Mutational analysis of a minibinder against a Fusarium protein

The target is a Fusarium protein, or possibly one domain of it, listed as "Chromosome 2, complete genome".

Target sequence: MHFPTIFAGVAAFSSAVMAAPPKQKPYVGVAIMTVNAPISGEQSTLPQNVPLGVLTHQDGVQVTELQIANVFSTVKGVKAPAEDQVVCQMYKDQYATLPGSAEFTVKKDAKISTNSVPLGWILCRVKASS

Starting minibinder sequence: QSYLEAMKGMTPEQRDAYLGMVLMDEVLKAMQENPEILEAQKKEIKENPGEDPYEANAKFLKYFLKYLQ

Folding the sequences together gives this model.
Amino acid sequence: MHFPTIFAGVAAFSSAVMAAPPKQKPYVGVAIMTVNAPISGEQSTLPQNVPLGVLTHQDGVQVTELQIANVFSTVKGVKAPAEDQVVCQMYKDQYATLPGSAEFTVKKDAKISTNSVPLGWILCRVKASS
Amino acid sequence: QSYLEAMKGMTPEQRDAYLGMVLMDEVLKAMQENPEILEAQKKEIKENPGEDPYEANAKFLKYFLKYLQ
Repeated sequence: MHFPTIFAGVAAFSSAVMAAPPKQKPYVGVAIMTVNAPISGEQSTLPQNVPLGVLTHQDGVQVTELQIANVFSTVKGVKAPAEDQVVCQMYKDQYATLPGSAEFTVKKDAKISTNSVPLGWILCRVKASS
Repeated sequence: QSYLEAMKGMTPEQRDAYLGMVLMDEVLKAMQENPEILEAQKKEIKENPGEDPYEANAKFLKYFLKYLQ
């Protein structure tokens, strides 16, 4: 009697609750701190990895501020860009047509609101030279 | 073409990462200047629900690169 164990893992992840960034492939990305620090309420911080050039969203996250923690590459032979060359912005929509935050960089955080708002879609990119 | 030359010898994963790093300012500008590009992307997303966003974006950037040339 034989039961391949690979079939047993399927039920473990019916947790299709959140849109997660892709993790099975190497990429170049930005580690984002999503800060929820409303004037009245508990403070929390949730890290989020955002691949460069990819609008990234996670349902159920509240935010008052966005920060860049660092820039990284897990792609062999590809260096991460210099941190001061990277800019990110949150959008209210999945098409990046409605800004939801100011642009933010490693040197300038995006303070969105004093009250928690739902996290939108984050896009991170390398700034064009001059 | 400088993008094609820069990608010479790269693996597919390296090319996807490279395009994500270098094309997005031009993509954002093109979408602001050409609403047809935005509308086509909205239609593609509606017609392909559940596609992995990383893979969908990689396909889009490859098409976009061709339009730049």

All structures and binding outcomes described here are computational predictions, and none has been measured.

Trial 1. The binder's tyrosine 54, which lies in helix 4 against Tyr27, Pro51 and Val54 of the target, is mutated to tryptophan. The mutation appears detrimental to predicted binding, so the starting design remains the template, the best design so far. Tryptophan keeps these partners and also reaches the target's Pro21, Pro22 and Lys25, but the binder shifts and its Asn57 loses contact with target Val54. The larger ring may fit only by displacing its surroundings.

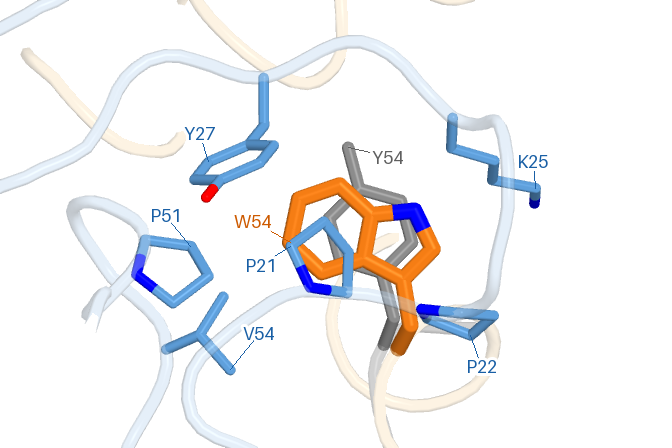
Tyrosine 54 to tryptophan, with the old binder laid onto the new pose, showing the old side chain in gray, the new one in orange and target residues, including Tyr27, Pro51 and Val54, in blue. The close-ups each come from a single predicted structure, whose polar contacts are dashed; the text counts only contacts that most of the models share.

Trial 2. Methionine 21 to glutamine alters a binder residue in helix 2 that sits among the target's Val28, Leu52, Pro81 and Val126. Following this mutation, predicted binding is reduced. The variant cannot be placed reliably on the target. Glutamine is close to methionine in length, so the likely problem is its polar amide, which these nonpolar side chains cannot hydrogen bond.

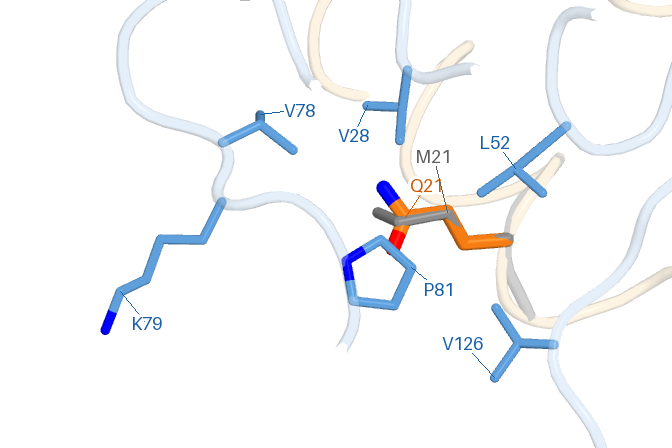
Methionine 21 to glutamine, laid onto the template's pose, with target residues including Val28, Leu52, Pro81 and Val126.

Trial 3. The binder's alanine 17, in helix 2, only grazes target Val28 and Val75 and is mutated to glutamate. This is expected to weaken binding greatly. No dependable model of the complex emerges, but a long, charged side chain probably finds neither room nor a compensating charge beside the valines.

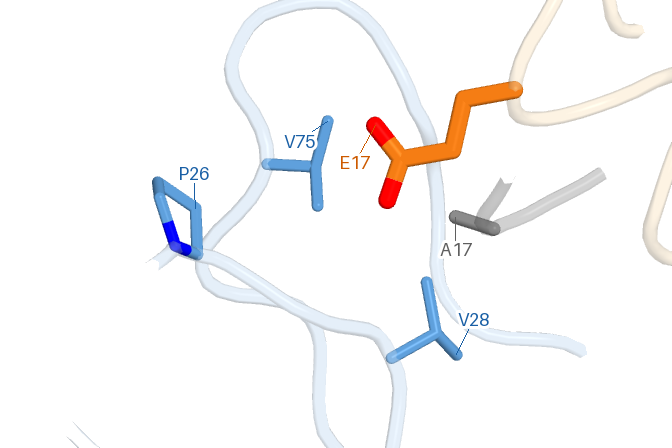
Alanine 17 to glutamate, laid onto the template's pose, with target Pro26, Val28 and Val75.

Trial 4. The binder receives methionine 21 to isoleucine and glutamine 32 to lysine in helix 2, with proline 53 to aspartate in helix 4. Met21 contacts target Val28, Leu52, Pro81 and Val126, Gln32 has no consistent partner, and Pro53 brushes target Val54. In the model, the combination appears detrimental to binding. The binder moves, and its Ile21 retains only the valines. Lys32 stays free, while Asp53 lightly touches target Val54 and Leu55. Isoleucine's shorter reach is a plausible cause, although this trial does not separate the mutations.

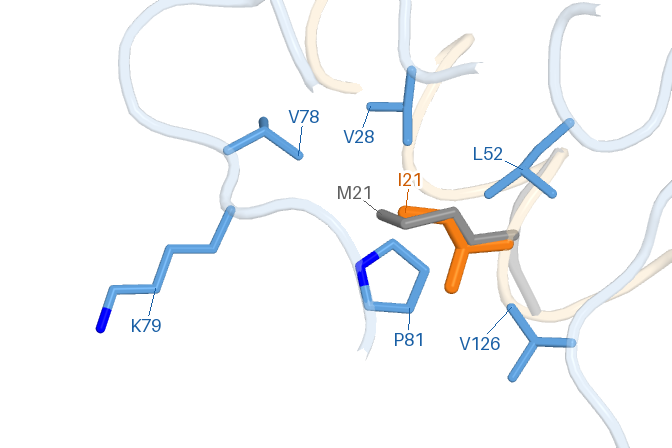
Methionine 21 to isoleucine, with target residues including Val28, Leu52, Pro81 and Val126.

Trial 5. Aspartate 25 to lysine reverses a charge in binder helix 2. The aspartate rests against target Arg125 and Ala128, forming a salt bridge with the former and a hydrogen bond to the backbone of the latter. Following the reversal, computed binding is sharply reduced. The binder's placement becomes uncertain, presumably because lysine replaces attraction to the arginine with repulsion.

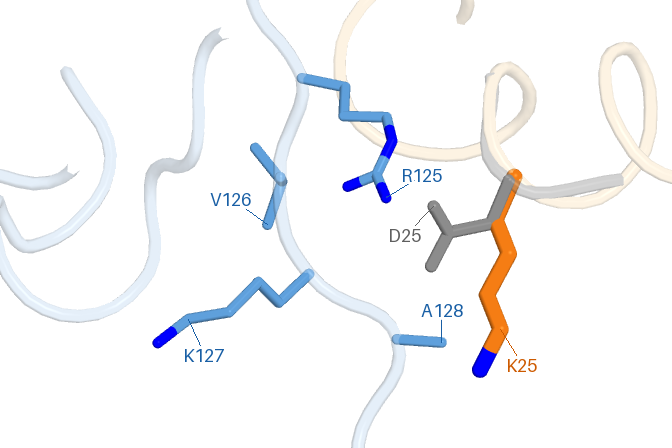
Aspartate 25 to lysine, laid onto the template's pose, with target Arg125, Val126, Lys127 and Ala128.

Trial 6. The binder's glutamate 55, in helix 4, lies along target Lys25 in a salt bridge and is mutated to lysine. The mutation is expected to weaken binding. The new residue makes no lasting contact, and the binder changes position. Losing the charge pair probably loosens this part of the interface.

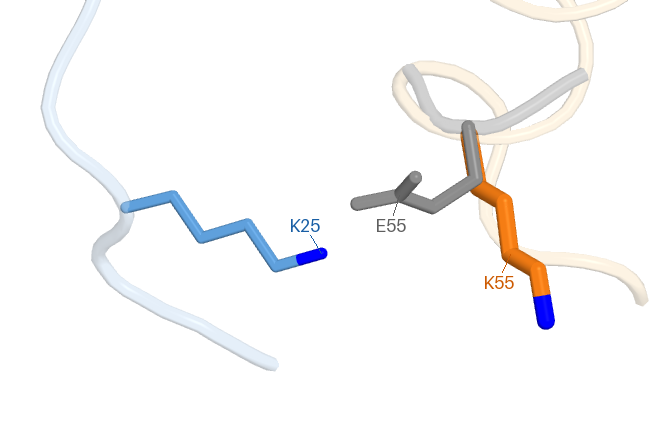
Glutamate 55 to lysine, with target Lys25.

Trial 7. Methionine 24 to aspartate and leucine 28 to valine, in binder helix 2, accompany asparagine 57 to tryptophan in helix 4. Met24 contacts the target's Gly53, Leu123 and Arg125, and Leu28 also meets that leucine. Asn57 hydrogen bonds to the backbone of target Gly53 and touches target Val54. The set appears highly detrimental to predicted binding, and no trustworthy bound arrangement is found. A buried charge, a shortened hydrophobic side chain and a bulky ring in place of a hydrogen-bonded amide could each contribute.

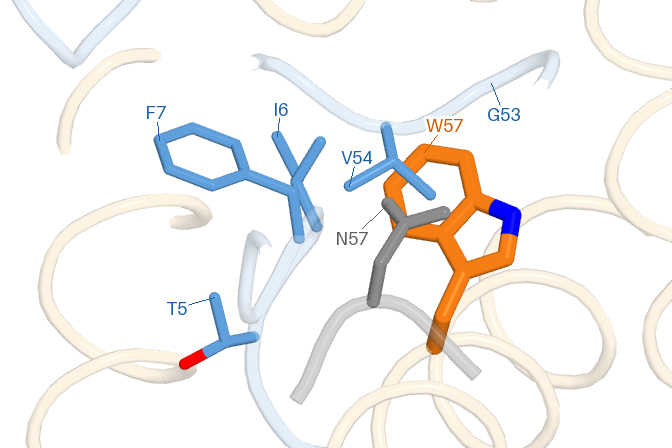
Asparagine 57 to tryptophan, with target Thr5, Ile6, Phe7, Gly53 and Val54.

Trial 8. The binder takes glycine 20 to leucine in helix 2, lysine 46 to glutamate in helix 3 and glutamate 55 to aspartate in helix 4. Gly20 scarcely reaches target Leu52 and Gly53, Lys46 has no regular partner, and Glu55 pairs with target Lys25. Following these mutations, predicted binding is greatly enhanced, and all three enter the template. Leu20 lies against target Gly53, Asp55 preserves the salt bridge, and Glu46 remains unengaged. As the binder resettles, its Ala17, Met24 and Asp25 gain target Val75, Phe13 and Lys127, respectively. Its Met21 loses packing with target Val28 and Val126, and its Asn57 with target Val54. Leucine may fill space over the target's glycine and steady the helix, but no single mutation can be credited.

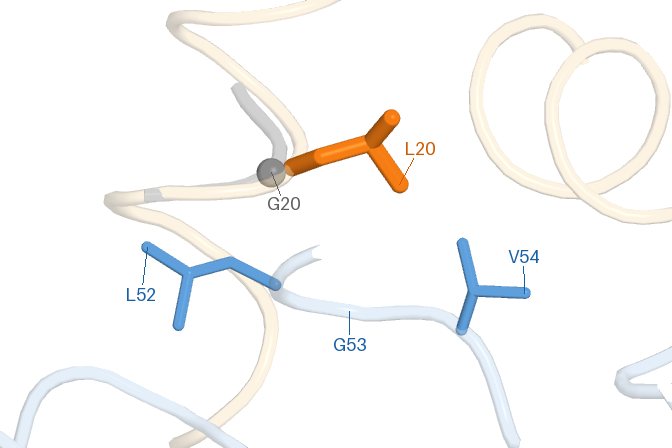
Glycine 20 to leucine, with the old binder laid onto the new pose, beside target Leu52, Gly53 and Val54.

Trial 9. Tyrosine 54 to isoleucine removes a binder ring that now contacts target Lys25, Tyr27, Pro51 and Val54. This is expected to weaken binding substantially. Of these partners, isoleucine keeps only Tyr27 and Pro51. Binder Leu20, Met21 and Gln41 also part from target Gly53, Leu52 and Ala12, respectively, although contacts form elsewhere. Taken with the tryptophan result, this suggests that the site suits a ring of tyrosine's size.

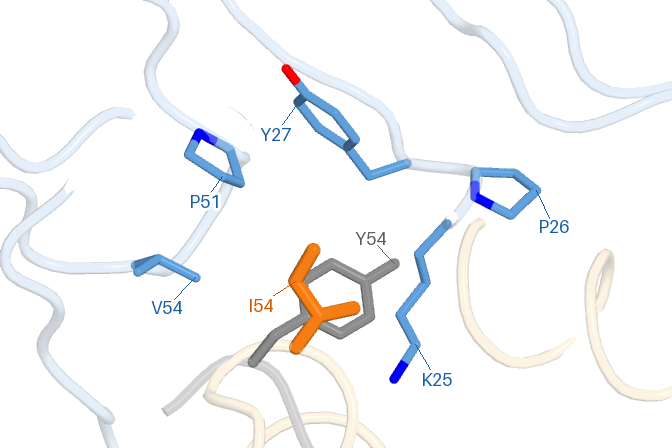
Tyrosine 54 to isoleucine, with target Lys25, Pro26, Tyr27, Pro51 and Val54.

Trial 10. The binder's glutamine 41, in helix 3, touches target Ala12 and Phe13 and is mutated to arginine. The mutation appears beneficial to modelled binding and is carried into the template. Arg41 merely skims target Leu55, Gln94 and Tyr95. The binder shifts so that its Leu20 gains target Val54, while its Met24 leaves target Phe13 and Arg125 and its Asp25 leaves target Lys127. The new seating may matter, but the contacts do not clearly explain the gain.

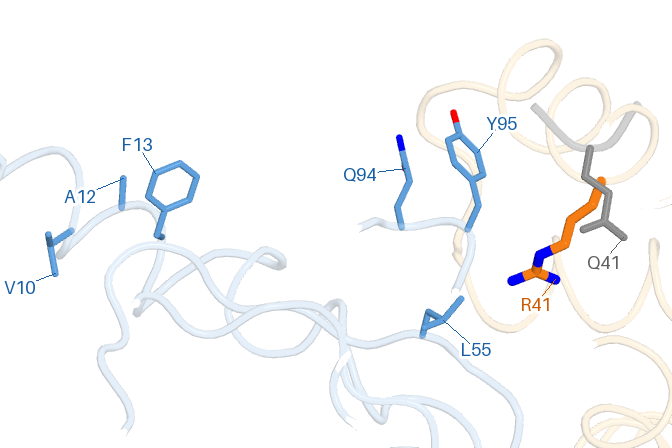
Glutamine 41 to arginine, with target residues including Ala12, Phe13, Leu55, Gln94 and Tyr95.

Trial 11. Methionine 21 to isoleucine is now made alone. In the template, binder Met21 contacts target Leu52 and Pro81 and shares a backbone-to-backbone hydrogen bond with target Val126. Following the mutation, computed binding is reduced. Ile21 touches only target Val28, and among other rearrangements binder Ala17 and Tyr54 lose target Val75 and Lys25, respectively. Since glutamine also fares worse, the position seems to need both methionine's flexible reach and its nonpolar character.

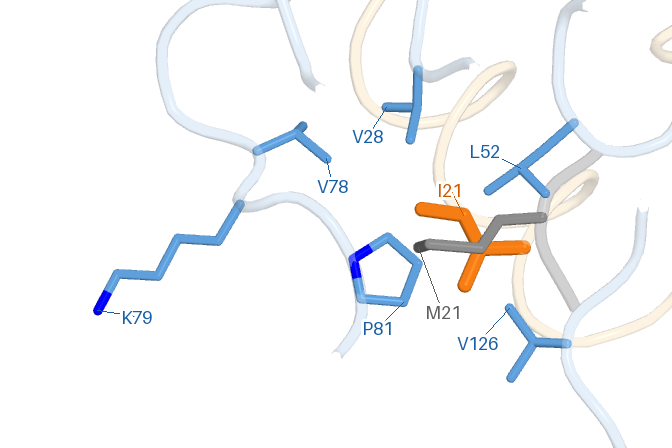
Methionine 21 to isoleucine, shown with target Val28, Leu52, Pro81, Val126 and nearby residues.

Trial 12. The binder mutations are leucine 28 to alanine in helix 2, leucine 38 to proline in helix 3 and aspartate 52 to glutamate in a loop. Leu28 meets target Leu123 and Arg125, Leu38 meets target Thr97, and Asp52 forms a salt bridge with target Lys25. Together they are expected to weaken binding severely. In the displaced binder, Ala28 and Glu52 have no stable partners, Pro38 only brushes target Ala8, and Ile45 leaves target Tyr95. Lost packing, a helix distorted by proline and the broken salt bridge are all possible causes.

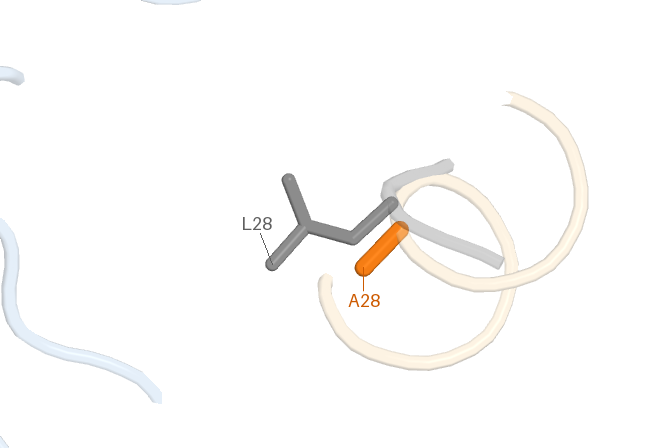
Leucine 28 to alanine, with the old binder laid onto the new pose and no target residue close enough to draw.

Trial 13. Glutamate 13 to aspartate, in binder helix 2, joins methionine 21 to isoleucine and tyrosine 54 to isoleucine. Glu13 rests on target Pro26, Met21 engages target Leu52, Pro81 and Val126, and Tyr54 spans target Lys25, Tyr27, Pro51 and Val54. The combination appears strongly detrimental to predicted binding. Of those target partners, Asp13 keeps Pro26, Ile21 only Pro81, and Ile54 only Tyr27 and Pro51. Binder Leu20 also trades target Gly53 and Val54 for Leu52. Each isoleucine is unfavorable alone, so they probably explain much of the loss, leaving the aspartate's effect unknown.

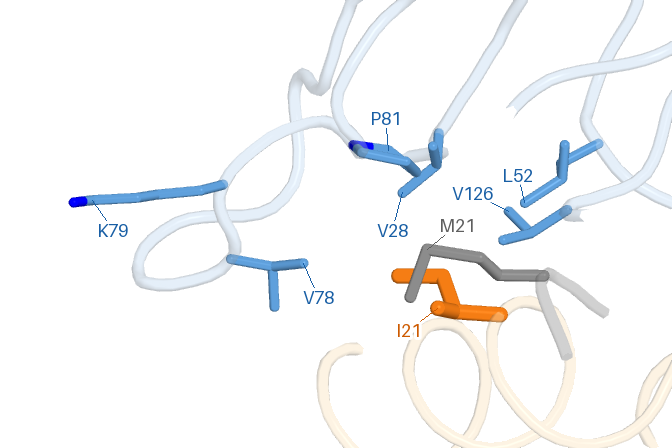
Methionine 21 to isoleucine, with target Val28, Leu52, Val78, Lys79, Pro81 and Val126.

Trial 14. Lysine 43 to arginine changes a residue in binder helix 3 that makes no sustained contact with the target. Following this mutation, predicted binding is essentially unaltered, and the template keeps lysine. Arginine finds no partner either, as seems reasonable for a charge-preserving exchange outside the interface.

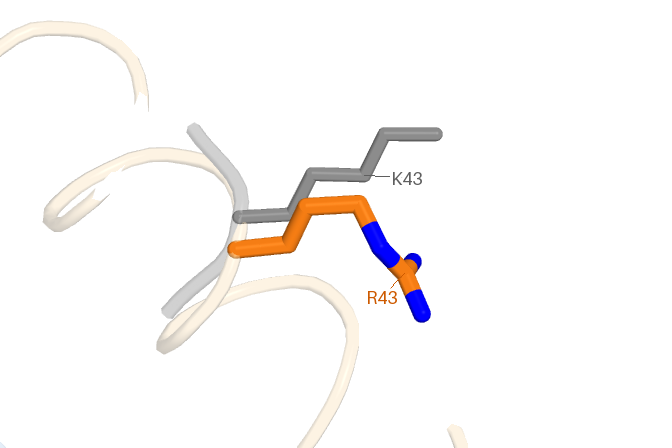
Lysine 43 to arginine, with no target residue near enough to show.

Trial 15. The binder's isoleucine 45, in helix 3, leans on target Tyr95 and is mutated to valine. This is expected to leave binding about as it is, and the template is unchanged. Valine still reaches the tyrosine, although binder Asp25 loses its packing with target Ala128. Isoleucine's extra carbon thus seems dispensable here.

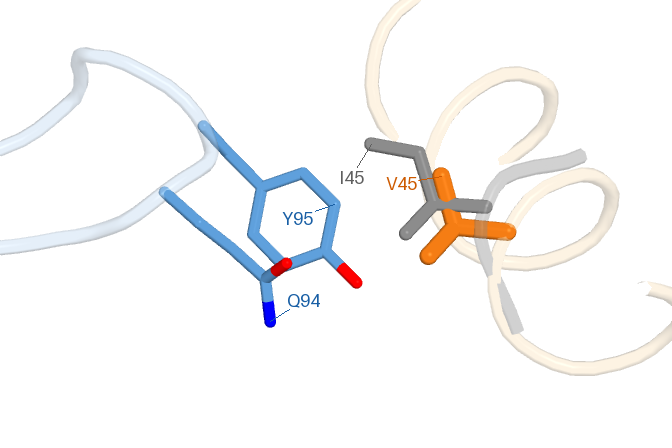
Isoleucine 45 to valine, with target Gln94 and Tyr95.

Trial 16. Leucine 20 to isoleucine in binder helix 2 is combined with leucine 38 to valine and lysine 42 to tyrosine in helix 3. Leu20 covers target Gly53 and Val54, Leu38 touches target Thr97, and Lys42 lies against target Tyr95. These mutations appear very detrimental to computed binding. The binder shifts, with Ile20 moving to target Leu52 and both Val38 and Tyr42 meeting target Tyr95. Binder Met21 and Ile45 lose those same target residues, respectively. The new side chains may crowd out established contacts, though their separate effects are unresolved.

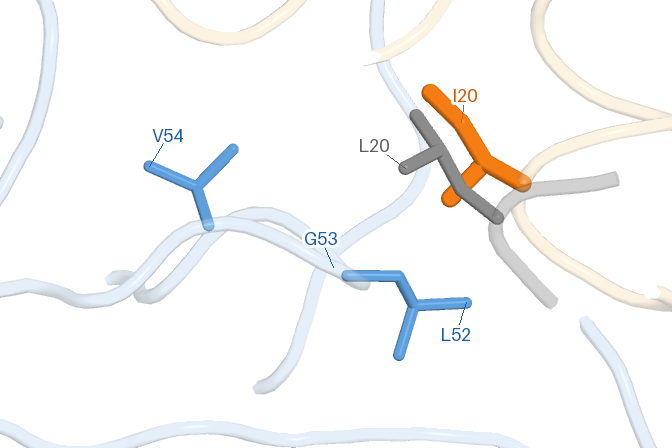
Leucine 20 to isoleucine, with target Leu52, Gly53 and Val54.

Trial 17. Methionine 21 to isoleucine and tyrosine 54 to isoleucine are made with aspartate 52 to proline. Binder Met21 engages target Leu52, Pro81 and Val126, Tyr54 contacts target Lys25, Tyr27, Pro51 and Val54, and the loop residue Asp52 pairs with that same lysine. Following these mutations, modelled binding is greatly reduced. Ile21 touches target Pro81 and Val126, Ile54 retains only target Pro51, and Pro52 has no persistent contact. The missing salt bridge may compound the cost of the isoleucines.

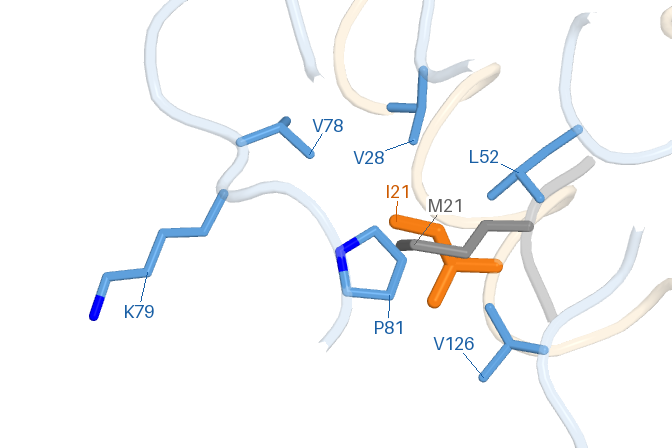
Methionine 21 to isoleucine, alongside target residues including Val28, Leu52, Pro81 and Val126.

The best design overall is the template established in trial 10, which is predicted to bind far better than the starting design and has a confidently modelled interface. It carries glycine 20 to leucine, glutamine 41 to arginine, lysine 46 to glutamate and glutamate 55 to aspartate.

Final minibinder sequence: QSYLEAMKGMTPEQRDAYLLMVLMDEVLKAMQENPEILEARKKEIEENPGEDPYDANAKFLKYFLKYLQ

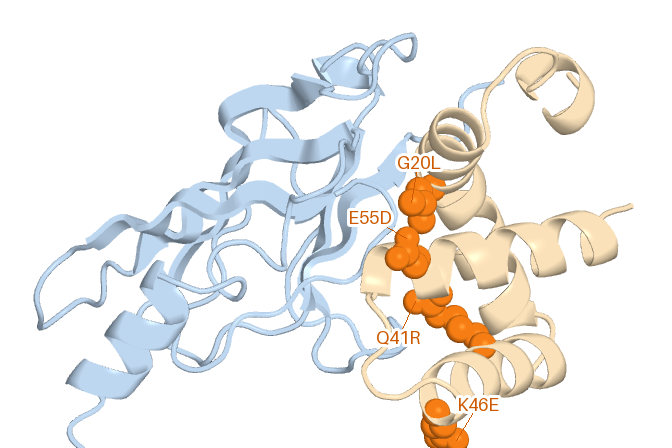
The whole final complex, with the target in pale blue, the binder in pale orange and side chains that differ from the start as orange spheres.

The predictions favor a binder whose helix 2 presents a largely nonpolar face. This means a small residue at position 17 beside target Val75, and a long, flexible methionine at 21 against target Leu52 and Pro81. Leucine at 20 over target Gly53 and Val54, and the binder's Met24 and Leu28 against target Leu123, are also favored, though only on evidence from combined mutations. In helix 4, tyrosine at 54 is preferred for the target surface around Tyr27 and Pro51, and binder Asn57 retains its hydrogen bond to the backbone of target Gly53.

Around this core, the predictions favor acidic binder residues opposite the target's basic ones: aspartate at 25 for target Arg125, and an acid at 55, probably supported by Asp52, for target Lys25. Binder helix 3 meets target Tyr95 and Thr97, accepts isoleucine or valine at 45, and does better with arginine than glutamine at 41, for unclear reasons. The binder changes to avoid are lysine at 25 or 55, glutamate at 17, glutamine or isoleucine at 21, and tryptophan or isoleucine at 54, each of which is predicted to weaken binding on its own.